Student: The target is 4-carboxymethyl-4-methylbutenolide mutase from Pseudomonas reinekei: MIRILYLLVKPESMSHEQFRKECVVHFQMSAGMPGLHKYEVRLVAGNPTDTHVPYLDVGRIDAIGECWFASEEQYQVYMESDIRKAWFEHGKYFIGQLKPFVTEELV

The starting nanobody is: QVQLQESGGGLVQPGGSLRLSCAASGFTVRESVMSWVRQAPEKGLEWVSTILPYSGRTYYKDSVKGRFTVSRDNAKNTLYLQMNSLKPEDAAQYYCARLPTVLIGGEPHARMLRGQGTQVTVSS

Modelled complex:
Amino acid sequence: MIRILYLLVKPESMSHEQFRKECVVHFQMSAGMPGLHKYEVRLVAGNPTDTHVPYLDVGRIDAIGECWFASEEQYQVYMESDIRKAWFEHGKYFIGQLKPFVTEELV
Amino acid sequence: QVQLQESGGGLVQPGGSLRLSCAASGFTVRESVMSWVRQAPEKGLEWVSTILPYSGRTYYKDSVKGRFTVSRDNAKNTLYLQMNSLKPEDAAQYYCARLPTVLIGGEPHARMLRGQGTQVTVSS
């Protein structure tokens, strides 16, 4: 299973209320996405303040997204689909900054 | 009851135009992610276009971009597809569809609401 994690920062011009609505729309658009096994998006509700490990200074993060793909072949199906291109265009509209991570299953 | 009824299909020459309609009842088109999909003989469903709730942002399959226009009339709760410069490869059964609002552990296509469709035939 290939998993890509995304940190999302809303555009400065967009309210948090509008950003929340666009996250829901983005999730709805993922239905029937070729090659995509699963999509999730979560709003960042806050940061814990009680820890012995120094916090990483990354600034404001507004949401965390994640895509699952069953195989490299399914990822290629997804990358070449027209509906994924439309999904990315919606992303350009409601995401001000994006940081993707390809992850590896450790356990 | 939640229903979609497609209409406006027919026979047209290459380069011709058609406007498809999709009357919705039991839900509000403006508040939903709405799509047009099509199916040619012996082929699977193919996504054509999507219009987003409220903002009305639109998206198109590359092969129809510039030729097709999706729109809605919120007062009539109706979705439209204006098809111009029609080609033989556009011939298909066309369906309007409402995408699900929550995806819970299932086949997304199996939960897609759609009507019976309307046939578009392109021949000289």

Tutor: All structures and binding outcomes here are computed predictions, with nothing measured at the bench.

Student: Numbering each chain sequentially, binder R57 touches target Y93, and binder Y59 meets target M29, A86, E89 and H90. Is binding worse after R57M/Y59T?

Tutor: Yes, it is predicted to be far worse. No reliable pose emerges. Losing tyrosine's broad contact may matter, but the mutations aren't separated.

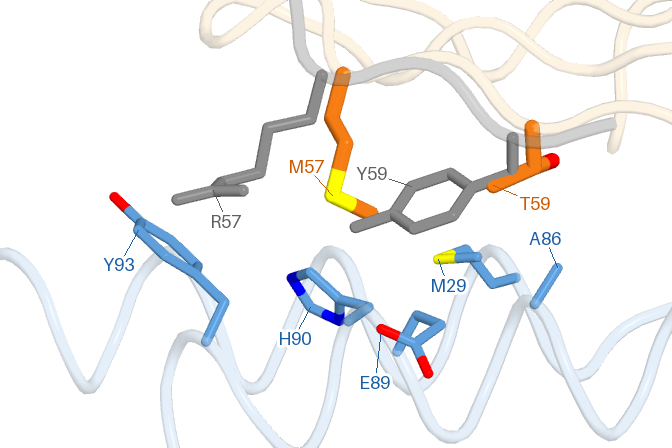
R57M/Y59T near target M29, A86, E89, H90 and Y93, with old side chains gray, new ones orange and target residues blue. In every panel, a dashed line is a polar contact in that particular model; a bond that most other predictions lack is treated as absent in the text.

Student: Binder P108 grazes target A31 and G32, while A110 lacks a steady partner. Would P108A/A110P give me a better binder?

Tutor: No, an equivalent one by prediction, so the start remains the incumbent. P110 meets target A31 and binder E107 hydrogen-bonds to target H37, without evident benefit.

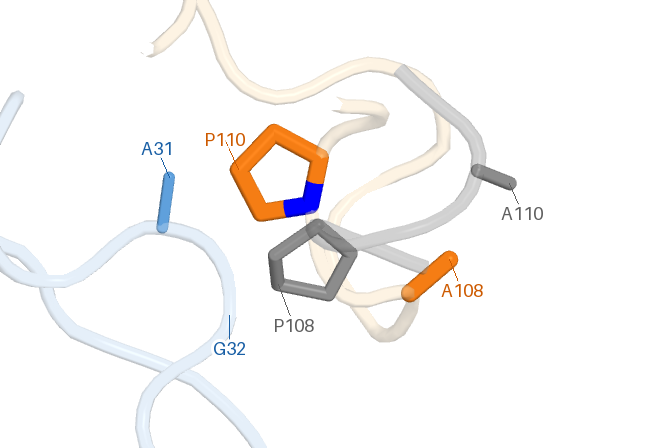
P108A/A110P near target A31 and G32, with the old binder overlaid on the new pose.

Student: Binder V33 contacts target Q28, and V102 skims target F27. Is V33L/V102M predicted to be an improvement?

Tutor: No, a step backward. L33 adds target M29, but M102 finds no stable partner, and binder L52, P53 and P100 lose contacts. The larger leucine may displace its neighbors.

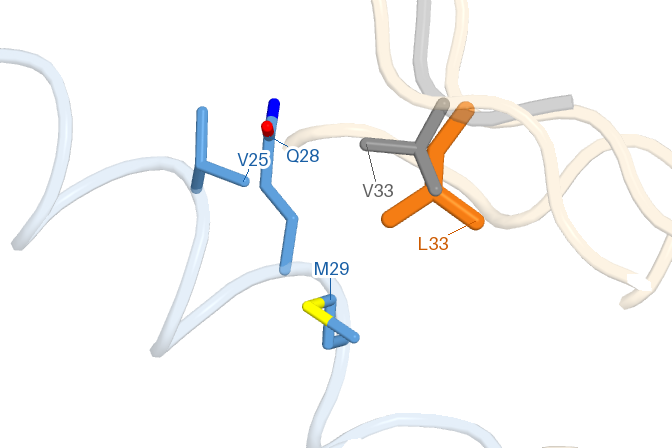
V33L near target V25, Q28 and M29.

Student: Binder T101 brushes target F27 and Q28, P108 brushes target A31 and G32, and H109 grazes that glycine too. Does T101I/P108L/H109Y reduce affinity?

Tutor: Yes, predicted affinity decreases. The new residues settle against target Q28, A31 and G32 respectively, but binder P100 and L103 lose their contacts, perhaps a poor trade for CDR3.

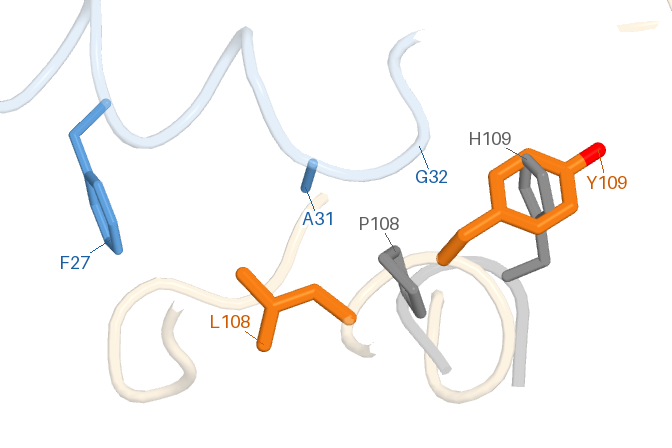
P108L/H109Y near target F27, A31 and G32.

Student: Suppose someone swaps in A110P alone, where alanine has no steady contact. Is that an upgrade?

Tutor: No, a predicted downgrade. Proline reaches target G32, while binder Y59 loses target M29 and binder V33 moves from target Q28 to M29. The stiffer loop may disturb packing elsewhere.

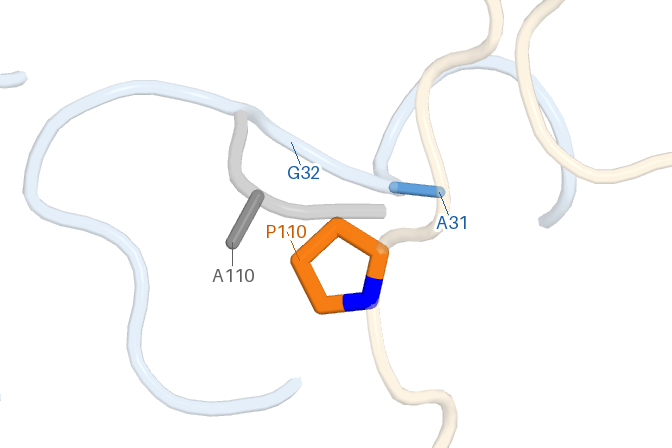
A110P near target A31 and G32, with the old binder overlaid on the new pose.

Student: Binder L99 grazes target Q28 and M29, T101 grazes target F27 and Q28, and L103 rests against that F27. Is binding worse after L99H/T101S/L103V?

Tutor: No, it is predicted to be far better, and this becomes the incumbent. H99 hydrogen-bonds to target Q28's backbone and lies against M29. S101 and V103 add no contacts, so histidine's polar ring looks the likeliest cause.

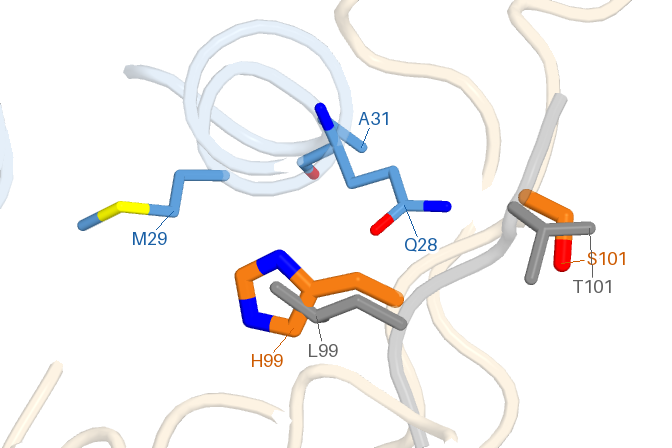
L99H/T101S near target Q28, M29 and A31.

Student: Would H99L, replacing that histidine against target Q28 and M29, give me a better binder?

Tutor: No, a far worse one by prediction. Leucine makes only glancing contact, its side chain cannot hydrogen-bond, and binder Y59 loses target M29. This isolates H99 as important to the previous gain, and it stays.

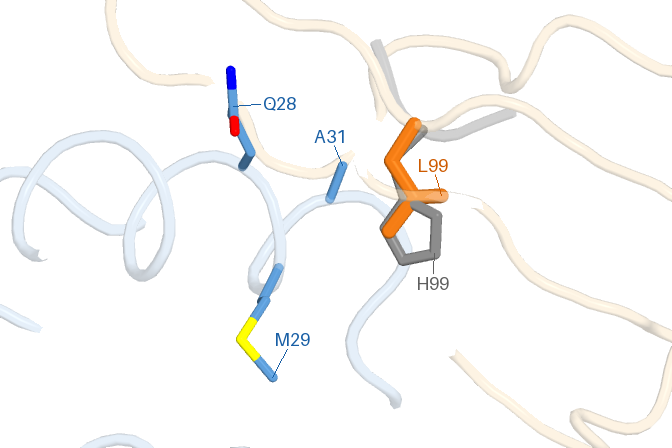
H99L near target Q28, M29 and A31.

Student: Binder V102 skims target F27, and V103 sits against it. Is V102I/V103F predicted to improve on the incumbent?

Tutor: No, roughly equal, so both valines stay. I102 engages target V24 and F27, and binder E107 forms a salt bridge with target K38, but F103 has no lasting contact. Gains and losses may cancel.

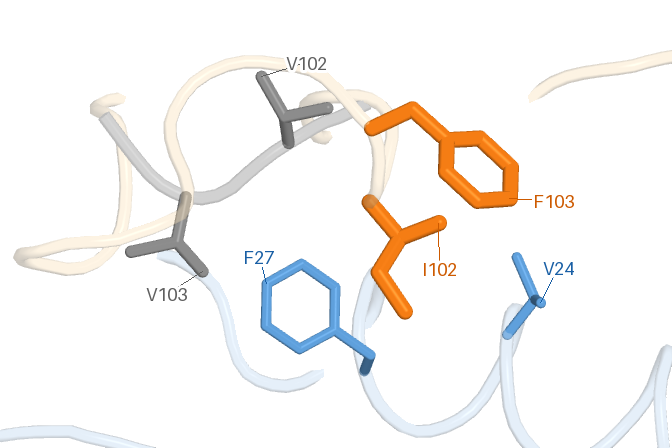
V102I/V103F near target V24 and F27.

Student: Binder H109 now touches target L36 and hydrogen-bonds to its backbone. Does H109S reduce affinity?

Tutor: No, modelled affinity seems steady, and the incumbent stands. Serine only brushes target H37, so that bond appears dispensable, or is offset by new contacts from binder V102 and P108.

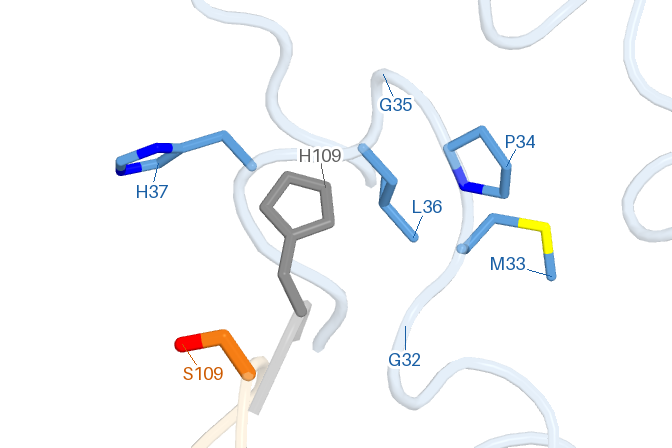
H109S near target G32 through H37.

Student: Suppose someone swaps in Y59I/H109R, replacing the tyrosine against target M29, A86, E89 and H90 and the histidine against target L36. An upgrade?

Tutor: No, a large predicted downgrade, with no dependable pose. Since position 109 tolerates serine, suspicion falls on losing Y59, though arginine could also hurt.

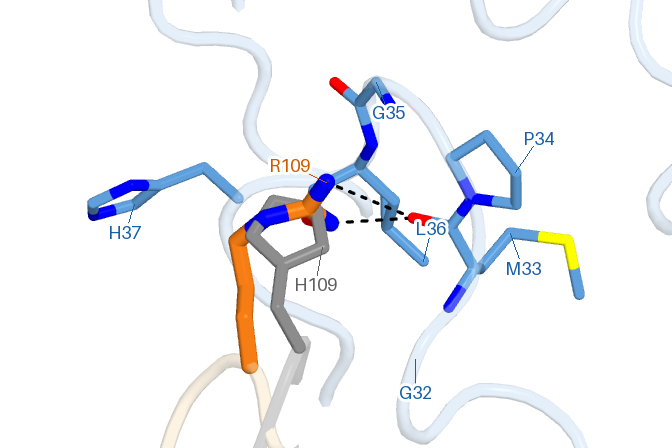
H109R near target G32 through H37.

Student: Binder S101 lightly touches target Q28, and A110 now grazes target A31 and G32. Is binding worse after S101T/A110P?

Tutor: No, it is predicted to be slightly better, and both mutations are kept. T101 still only grazes Q28, while P110 meets A31 and gains a backbone-to-backbone hydrogen bond with G32. Given its earlier showings, proline's value probably depends on the surrounding loop.

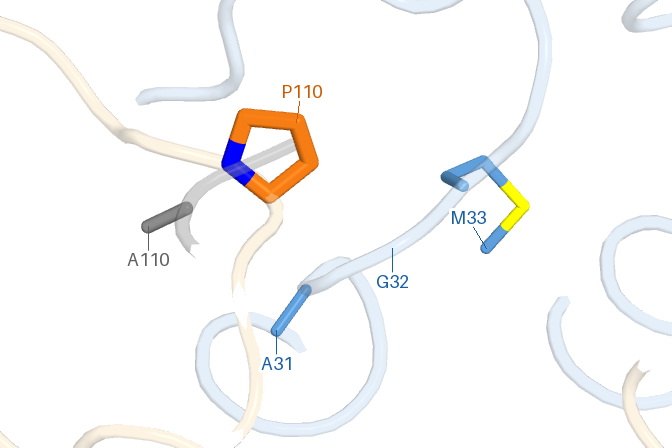
A110P near target A31, G32 and M33.

Student: Binder H99 contacts target Q28, M29 and A31, still bonding to Q28's backbone. Would H99Y give me a better binder?

Tutor: Yes, a better one by prediction, and the new incumbent. Y99 lies against Q28 and A31 without that bond, while binder T101 meets target F27 and hydrogen-bonds to Q28. A flat, polar ring, which leucine lacks, may matter more than the particular bond.

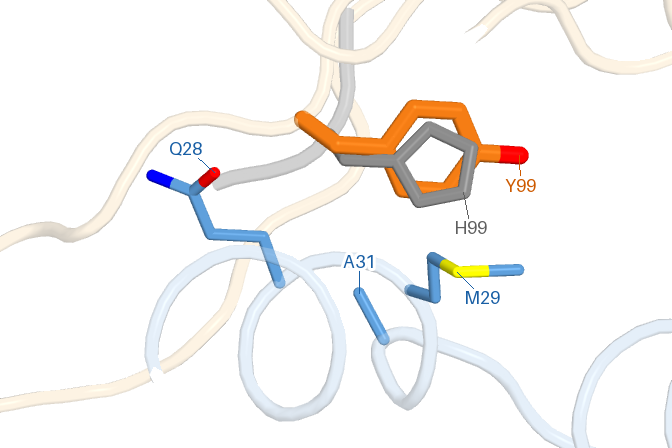
H99Y near target Q28, M29 and A31.

Student: Binder H109 now skims target F27, while R111 and M112 skim target A31. Is H109I/R111M/M112H predicted to be an improvement?

Tutor: No, a long step backward. None of the replacements holds a contact, the pose shifts, and binder Y99 loses target Q28 and A31. The original residues may support CDR3's shape.

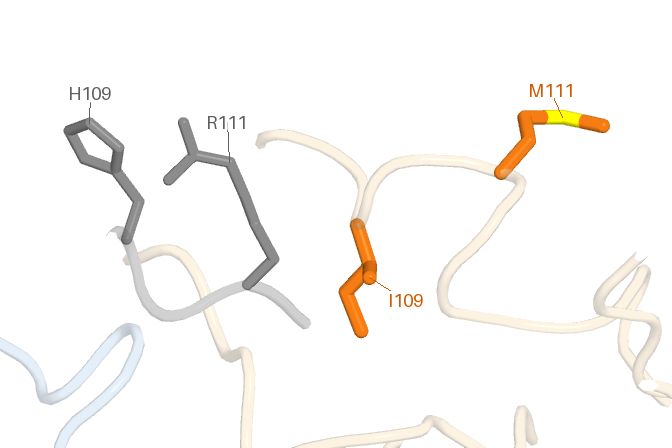
H109I/R111M, with the old binder overlaid on the new pose.

Student: Binder P53 rests on target V25, and R57 on target Y93. Does P53I/R57I reduce affinity?

Tutor: Yes, predicted affinity falls sharply. Proline may shape CDR2, but with no trustworthy pose, contacts cannot explain the result.

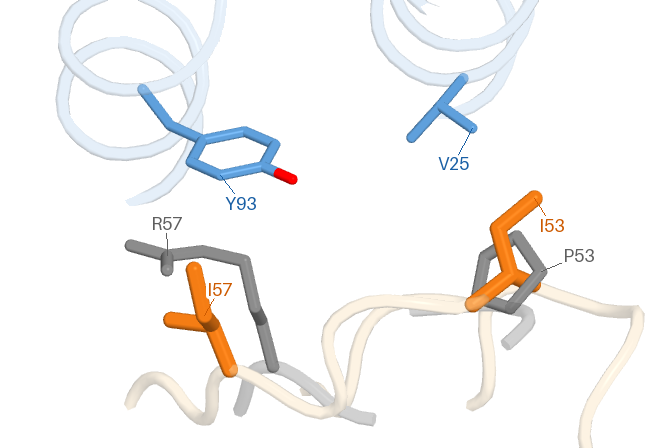
P53I/R57I near target V25 and Y93.

Student: Which design comes out best?

Tutor: The one carrying L99Y/L103V/A110P, with T101 restored, which is predicted to bind far better than the start and has a confidently modelled interface: QVQLQESGGGLVQPGGSLRLSCAASGFTVRESVMSWVRQAPEKGLEWVSTILPYSGRTYYKDSVKGRFTVSRDNAKNTLYLQMNSLKPEDAAQYYCARYPTVVIGGEPHPRMLRGQGTQVTVSS

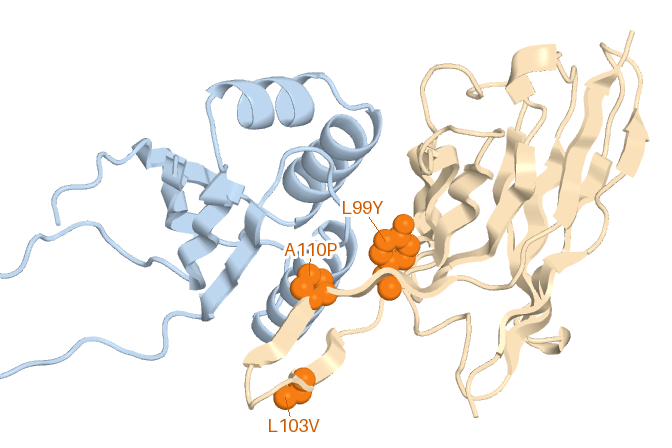
The final complex, with the target pale blue, the binder pale orange and side chains differing from the start as orange spheres.

Student: What does this target want from a binder?

Tutor: The predictions favor aromatic and nonpolar side chains against its helices. Binder Y59 covers target M29, A86, E89 and H90, binder L52 and P53 meet target V25, and binder R57 lies against target Y93. In the framework, W47 covers target D82, I83 and A86, while binder K61 and D62 form salt bridges with target D82 and K85, though no step varies these.

In CDR3, they favor a polar ring at 99 beside target Q28 and A31: tyrosine first, then histidine, with leucine far behind. Binder T101 offers a hydrogen bond to target Q28, and binder P110 fits against target F27, Q28 and A31, although proline alone hurts the starting design.

They disfavor the paired replacements involving binder P53, R57 or Y59, the bulkier combinations V33L/V102M and T101I/P108L/H109Y, and changing 109, 111 and 112 together, however lightly those residues touch the target.